The starting design is an antibody Fv modelled against a target annotated as a cAMP-dependent protein kinase from Hyphomicrobiales, possibly a single domain of it.

Target sequence: MSIDSELTLLKRLGFFRCLPEEQLRLVVFGAERLTLREGRELFRENQPADSAFVLLGGQIDLYRQFGEEMRNVRALQTGEMIGELALVSKTKRPVSAVAVETSTVLRISRGVFRRILAEYPESARQIRHYLGKDLRALAQKLDAAIH

Starting design: VH: QVQLQQSGPGLVKPSGTLSLTCAVSGAKFSRYYYYSWVRQSPGRGLEWIGGINARGSADYSPSLKSRVTMSVDQPKNQFSLHLTSVTAADTAVYYCARGGSYFDYWGQGTLVTVSS VL: DIQLTQSPSSLSVSVGDRVTITCRASQAIDYYLAWYQQKPGKAPKLLLYAVSSLQSGVPSRFSGSGSGTDFTLTISSLQPEDFATYYCQHDNDDTFFGGGTKVEIK

Structure prediction before any mutation:
Amino acid sequence: MSIDSELTLLKRLGFFRCLPEEQLRLVVFGAERLTLREGRELFRENQPADSAFVLLGGQIDLYRQFGEEMRNVRALQTGEMIGELALVSKTKRPVSAVAVETSTVLRISRGVFRRILAEYPESARQIRHYLGKDLRALAQKLDAAIH
Amino acid sequence: QVQLQQSGPGLVKPSGTLSLTCAVSGAKFSRYYYYSWVRQSPGRGLEWIGGINARGSADYSPSLKSRVTMSVDQPKNQFSLHLTSVTAADTAVYYCARGGSYFDYWGQGTLVTVSS
Amino acid sequence: DIQLTQSPSSLSVSVGDRVTITCRASQAIDYYLAWYQQKPGKAPKLLLYAVSSLQSGVPSRFSGSGSGTDFTLTISSLQPEDFATYYCQHDNDDTFFGGGTKVEIK
């Protein structure tokens, strides 16, 4: 598994664009690589979330259970990150995720992520600002719809 | 709620075939789950026998794979275990279980005794 | 193959005690580690999954931690219903269980 390939993927994702390459390498270095056989769950709906995942290869489906039935929500796209808010706050998984073929993912834990940001307060501030902009944008759209 | 109900004979002769079936209620078979058999012999802990997905693709414990087959019956919402050429060493409580990576639902257990 | 070694194999403890059970893998493993409780004549019951995630309906006195080769189940204040045998489990291409830890009344 190439660190440079993983680094290239992360550079294009959300608030990771706020990190200098040096710090992003630390994120990739501290990340865990998982291989999931078909049927192996990545996480469960309502599970406390403590990590984000990036799909490196294969296929992972998101689903919810309705009574006796499992309903597909969507498939993750290769290179897509899911659960990134778990890196900065305590959340719960809104859906279940499962490999439907042999898949590889990068797991970034909140603990690893927080340790890196503790070394780099400027980056932590930029990420908080990035997330604050997203919340303000949502609030502005809501205000516009009301008025 | 999901329930697993086991059936099958509790006594098998040496050299015979152990056959058990697990019926699942409260959820249909899904490509999102793995359906497993686990046994527990006297004086030993838990031992995974094998698992099967809804499409019938199975993986078996290396120590047992020459003697074990599993199957699914999606219309009946059941899966089954067959273990051939049994000996006294195969005497155990057999459990079916469902989960992806963890077994969150278990059958009630069936004591299978291999005896003349 | 990965071996999971649990210690101790048994404990003699009192209600209210803090109980710590360890599971050591023969090589570093990922976070697919679970803990089960089993009472005599009953099927195992999932307590914790993904090292530290609490299964629904399980009391918060149960907690899990660890990484690499060393994993721990902790019961912060033992209750009468907690006398049981506890198993760790790791899922990979195959599934592996620890040998169990019996928690008995003193």

Residues are numbered sequentially along each chain, not by an antibody scheme. The Fv sits over a charged target loop running from R37 to R44. Light-chain D91 forms salt bridges with target R37 and R40, heavy-chain D104 with target R44, and heavy-chain R55 with target E38. Aromatic rings cover the nearby strands: light-chain Y31 and Y32 rest on target L34, while heavy-chain Y32 lies against target Y63, M70 and V98.

All structures and binding outcomes here are computational estimates, and none has been measured. Each trial is made from and compared with the template, meaning the best design so far.

What does heavy-chain S30N, in CDR-H1, do?

Result: Computed binding is about the same, and the template stays. Serine only grazes target M70, whereas the larger asparagine rests against it. A polar amide probably gains little from meeting a nonpolar methionine.

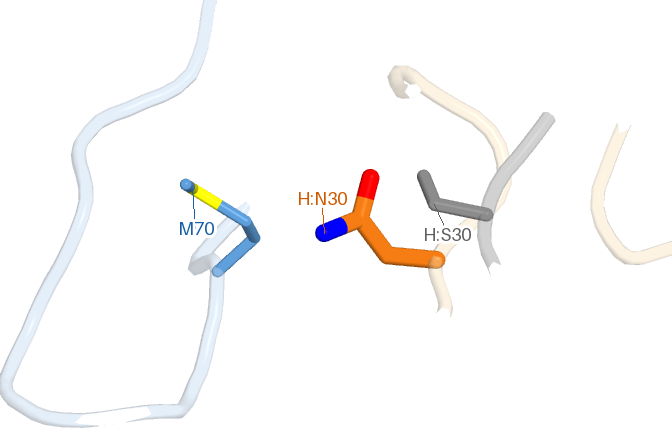
Heavy-chain S30N beside target M70, with the old side chain in gray, the new one in orange and the target in blue. In every panel, a dashed line is a polar contact in that particular model; the discussion ignores those that don't recur across predictions.

How do heavy-chain Y102L, in CDR-H3, and light-chain Y31F, in CDR-L1, fare together?

Result: Predicted binding is far weaker, and the variant cannot be placed reliably on the target. In the template, light-chain Y31 lies against target L34 and R107 and hydrogen-bonds to the backbone of target L42, while heavy-chain Y102 only brushes target E41 and R44. Phenylalanine lacks the hydroxyl for that bond, a plausible cost, but the two edits cannot be judged separately.

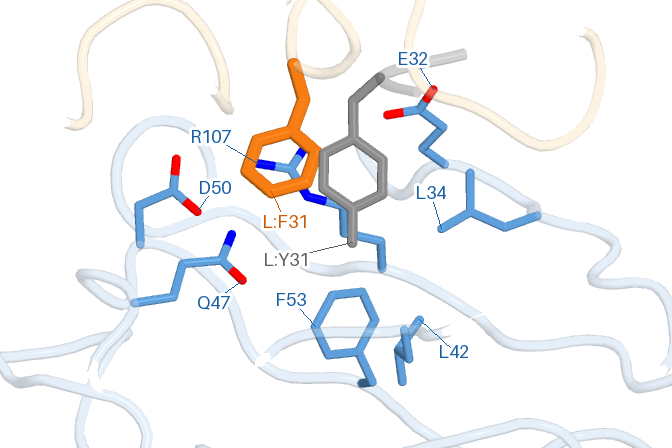
Light-chain Y31F among target residues including E32, L34, L42 and R107.

What follows from heavy-chain R55K, in CDR-H2?

Result: Predicted binding is essentially unchanged, and the edit is not kept. Arginine makes a salt bridge with target E38, while lysine, though also positive, finds no lasting contact. The bridge seems to contribute little, as is common for ion pairs exposed to water.

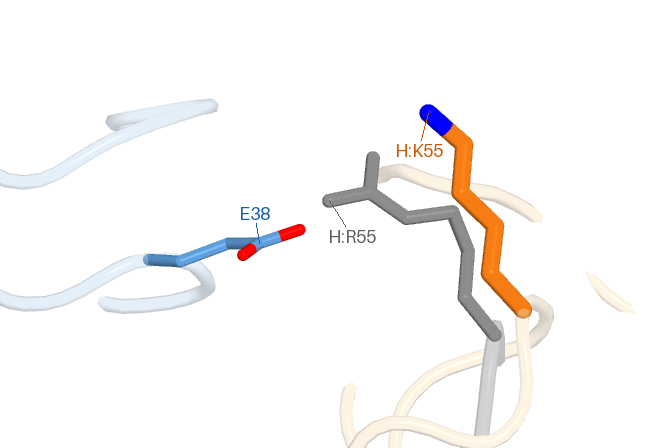
Heavy-chain R55K and target E38.

What happens with heavy-chain D59E, in CDR-H2, plus heavy-chain S101D, in CDR-H3?

Result: Computed binding goes down sharply, leaving no dependable model of the complex. In the template, heavy-chain D59 skims target R37, and heavy-chain S101 skims target R40 and E41. The new aspartate might be repelled by E41, or the longer glutamate might fit poorly, but there are no new contacts to settle the matter.

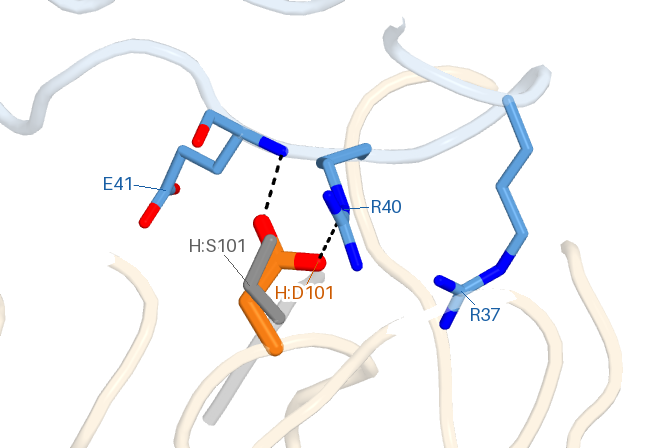
Heavy-chain S101D near target R37, R40 and E41.

How does the framework edit light-chain Y49V affect binding?

Result: Computed binding holds roughly level, so the template remains. Tyrosine leans on target R44 and Q47, and the shorter valine hardly reaches Q47. Light-chain Y31 meanwhile gains contact with target F53, which may offset the loss.

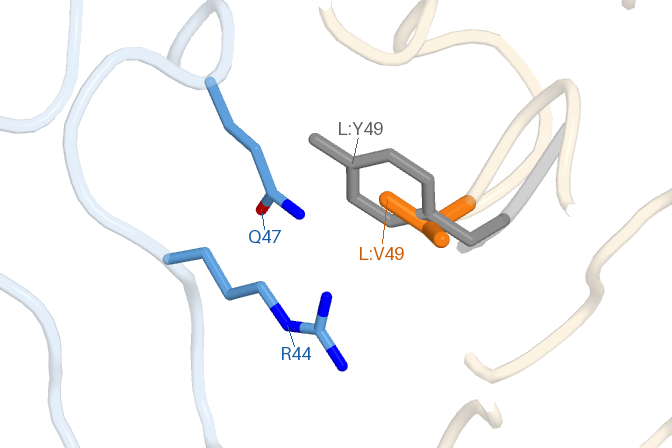
Light-chain Y49V with target R44 and Q47.

What is the effect of heavy-chain G100I, in CDR-H3?

Result: The variant is expected to be a weaker binder. Glycine lightly touches target R37, G39, R40 and E41. Isoleucine presses on E41, but heavy-chain D104 loses its salt bridge to target R44, and heavy-chain Y32 leaves target V100. A branched side chain this close to the loop may disturb how the heavy chain sits.

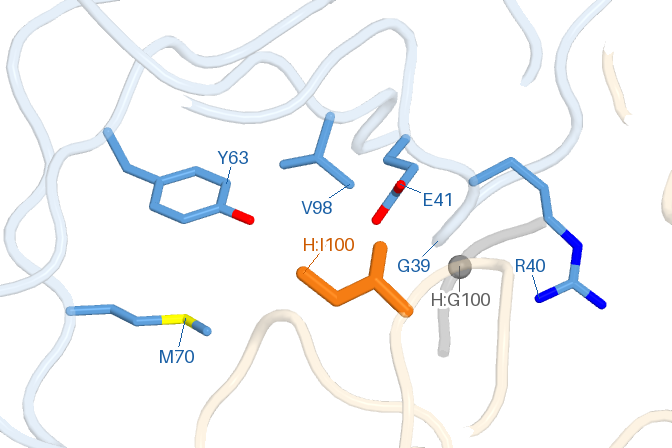
Heavy-chain G100I with target residues including G39, R40 and E41.

What does light-chain N92G, in CDR-L3, do?

Result: Computed binding goes up, and this variant becomes the template. The position hydrogen-bonds to target R37 through its backbone, so glycine keeps that bond. Elsewhere, heavy-chain D59 gains a salt bridge to target R37, the heavy-chain G100 backbone bonds to target R40, and light-chain Y31 meets target F53. Some light-chain contacts with R40 are lost, including the salt bridge from D30. Removing the side chain may let both chains settle more favorably around the target's arginines.

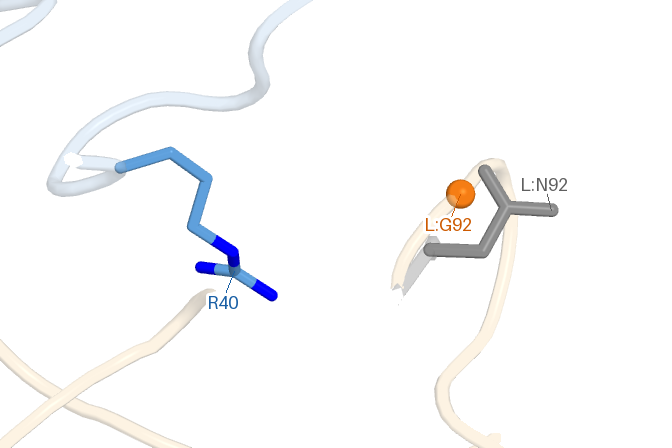
Light-chain N92G and target R40.

How does heavy-chain Y34W, in CDR-H1, fare on this template?

Result: Predicted binding is weaker. Tyrosine rests on target G39, and tryptophan extends onto target E38 and bonds to its backbone. Other polar contacts appear too, but the bond from heavy-chain G100 to target R40 disappears. The larger ring may crowd the loop, though the contacts alone do not clearly explain the decline.

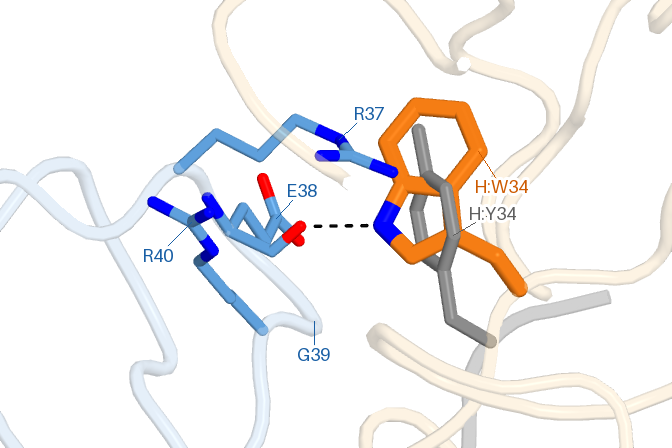
Heavy-chain Y34W beside target R37, E38, G39 and R40.

What comes of light-chain S53N, in CDR-L2?

Result: Computed binding goes down. Serine hydrogen-bonds to target Q47, whereas asparagine only brushes target Q47, P48 and D50. Light-chain Y31 also loses contact with target F53. The longer amide appears to give up the bond without supplying close packing in its place.

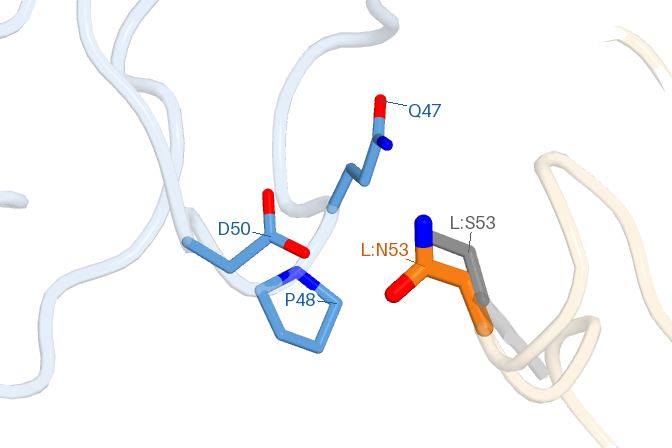
Light-chain S53N near target Q47, P48 and D50.

What happens when heavy-chain Y32V, in CDR-H1, joins heavy-chain R98Y, in CDR-H3?

Result: This design is expected to be a weaker binder. Valine still touches target Y63, M70 and V98 but loses the tyrosine's reach to target D61, N72 and V100. Heavy-chain position 98 has no stable target contact before or after. The Fv shifts, breaking the links from heavy-chain N53 to target E38 and from heavy-chain D59 to target R37. Either the lost ring or an indirect effect on CDR-H3 could be responsible.

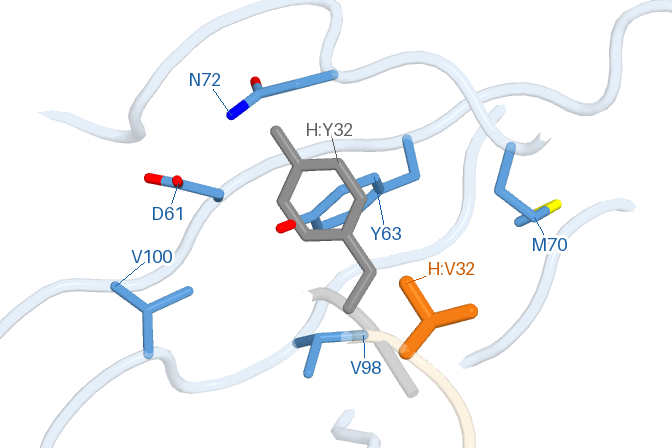
Heavy-chain Y32V with target D61, Y63, M70, N72, V98 and V100.

How about heavy-chain Y32D with light-chain A50K, in CDR-L2?

Result: Predicted binding is much weaker, and no trustworthy arrangement emerges. Aspartate would put a small charged group where the tyrosine covers the largely nonpolar target Y63, M70 and V98. Lysine would add length and charge where alanine just reaches target Q47. Both could be costly, and the trial isolates neither.

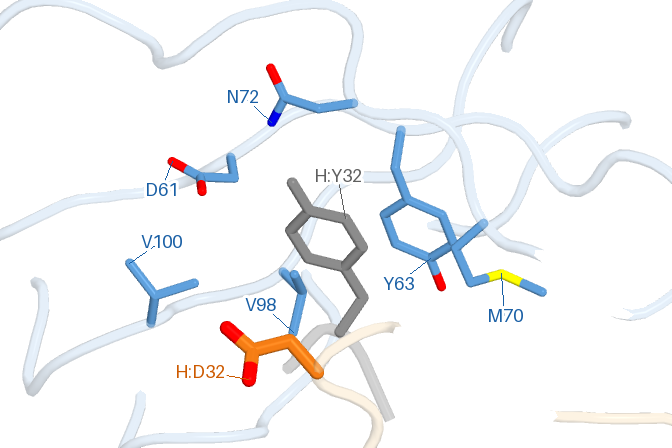
Heavy-chain Y32D, laid onto the earlier design's pose, near target residues including Y63, M70 and V98.

What do heavy-chain G100W and light-chain D91Y, in CDR-L3, do together?

Result: Computed binding goes down steeply. Tryptophan keeps the backbone bond to target R40 and lies against G39 and R40, but tyrosine gives up the aspartate's salt bridges to target R37 and R40. The bonds from light-chain G92 to target R37 and from light-chain Y32 to target E41 also vanish. Lost charge pairing and added bulk are both likely contributors, in unknown proportion.

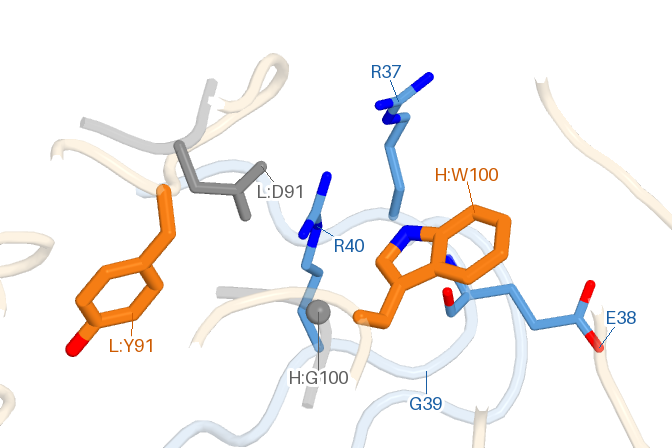
Heavy-chain G100W and light-chain D91Y around target R37, E38, G39 and R40.

What follows from light-chain Y32F, in CDR-L1, combined with light-chain S53T?

Result: Predicted binding is stronger, and both edits join light-chain N92G in the template. Phenylalanine loses the tyrosine's bond to the backbone of target E41 but contacts target L34 as well as L36. Threonine trades serine's hydrogen bond with target Q47 for packing against it. Heavy-chain Y32 now bonds to target E41 instead of N72 and touches target S96, while heavy-chain G100 loses its bond to target R40. A nonpolar ring plausibly suits the leucines, but the gain could come from either edit or both.

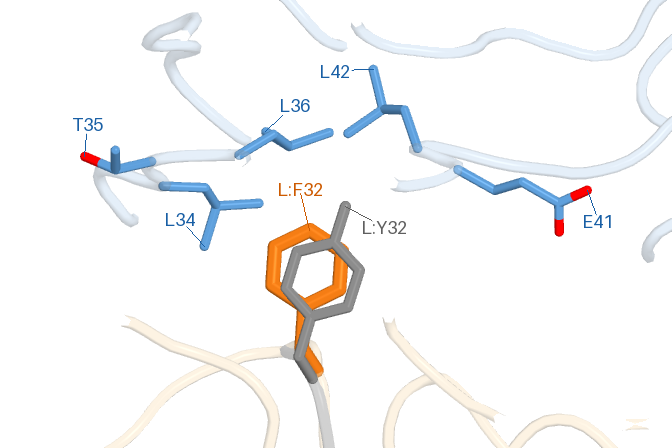
Light-chain Y32F with target L34, T35, L36, E41 and L42.

How does heavy-chain G100N fare on the new template?

Result: It is expected to be a far weaker binder. Glycine only grazes target R40, while asparagine forms hydrogen bonds with target G39 and R40 and presses on R40 and E41. However, heavy-chain K28 loses its backbone pairing with target E68, and heavy-chain Y32 and Y34 lose their packing on target E41 and G39, respectively. As with isoleucine, a side chain here seems to gain local contacts at the expense of the wider fit.

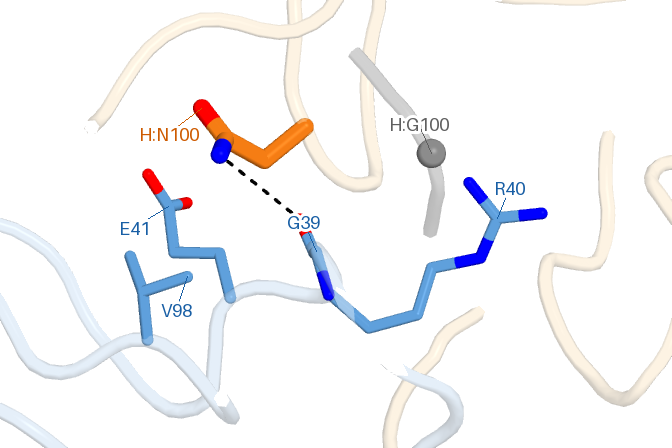
Heavy-chain G100N near target G39, R40, E41 and V98.

What does heavy-chain Y34W do now that the light chain has changed?

Result: Computed binding goes down by a wide margin. Tryptophan again covers target E38 as well as G39, this time without the backbone bond. Heavy-chain Y32 moves away from target E41 and S96 toward D61 and N72. The decline on both templates suggests that the larger ring fits this loop poorly.

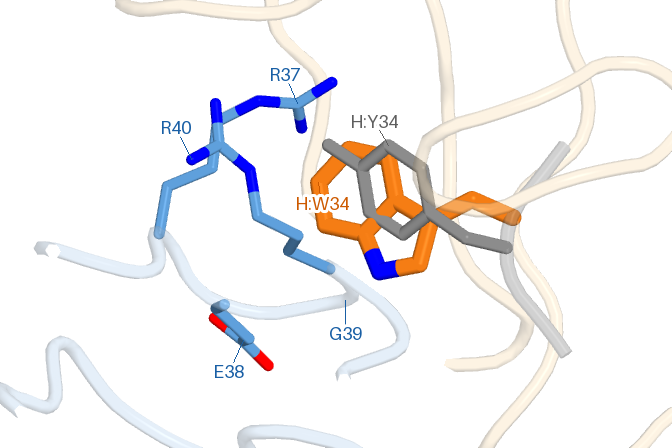
Heavy-chain Y34W with target R37, E38, G39 and R40.

And what happens when heavy-chain Y34W and G100N are combined?

Result: Predicted binding is weaker than the template's, though the drop is smaller than with either edit alone. Tryptophan lies on target E38 and G39, while asparagine bonds to the G39 backbone and touches target E41. Heavy-chain Y32 loses its hold on target E41 and M70. The penalties do not simply add, and the contacts do not show why.

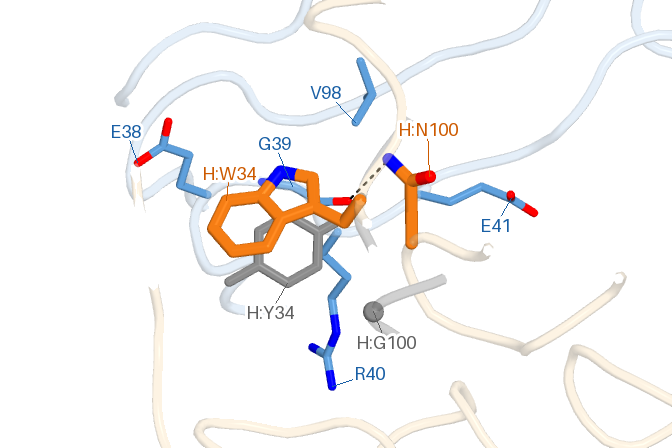
Heavy-chain Y34W and G100N with target E38, G39, R40, E41 and V98.

What is the effect of light-chain D94H, in CDR-L3?

Result: Computed binding goes down, and the template stands. Both side chains only skim target R37, although heavy-chain Y32 again loses target E41 and S96. Removing a negative charge near an arginine may reduce longer-range attraction, but the direct contacts offer no explanation.

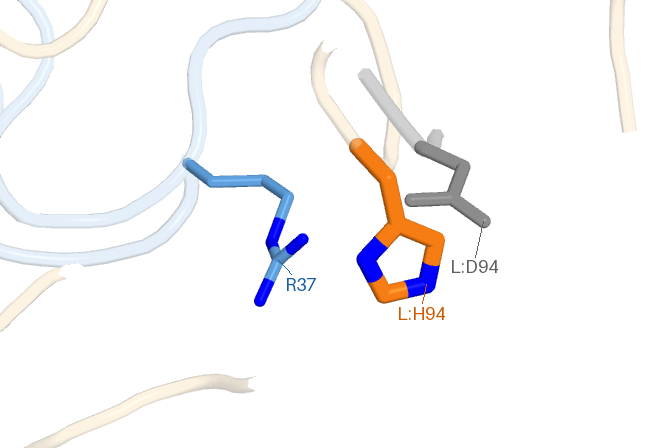
Light-chain D94H beside target R37.

The best design overall carries light-chain Y32F, S53T and N92G, with the heavy chain unchanged. Its predicted binding is far stronger than that of the starting design, and its interface is modelled with confidence.

Final design: VH: QVQLQQSGPGLVKPSGTLSLTCAVSGAKFSRYYYYSWVRQSPGRGLEWIGGINARGSADYSPSLKSRVTMSVDQPKNQFSLHLTSVTAADTAVYYCARGGSYFDYWGQGTLVTVSS VL: DIQLTQSPSSLSVSVGDRVTITCRASQAIDYFLAWYQQKPGKAPKLLLYAVSTLQSGVPSRFSGSGSGTDFTLTISSLQPEDFATYYCQHDGDDTFFGGGTKVEIK

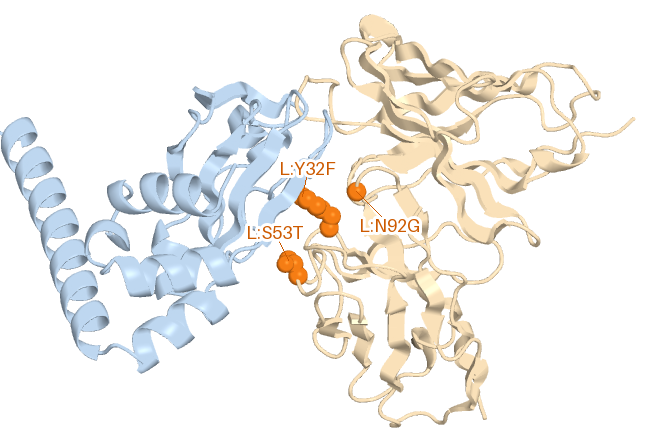
The whole final complex, with the target in pale blue, the binder in pale orange and the side chains that differ from the start as orange spheres.

Against this target, the predictions favor acidic side chains facing the loop's arginines. Light-chain D91 and heavy-chain D59 pair with target R37 and R40, heavy-chain D104 pairs with target R44, and aspartate is preferred to histidine at light-chain position 94. Aromatic rings carry much of the remaining interface: heavy-chain Y32 on target Y63, M70 and V98, heavy-chain Y102 on target R44, and light-chain Y31 and F32 around target L34. Those tyrosines also make hydrogen bonds, though the evidence for all these rings comes from paired edits.

Close to the target loop, the predictions favor glycine at light-chain position 92 and heavy-chain position 100, and tyrosine over tryptophan at heavy-chain position 34. Facing target Q47, they favor a compact serine or threonine over asparagine at light-chain position 53. Heavy-chain positions 30 and 55 and light-chain position 49 tolerate the replacements tried. What the predictions suggest avoiding is the loss of acids near the arginines, the loss of the interface rings, and extra bulk against target E38 to E41, even when that bulk brings new contacts.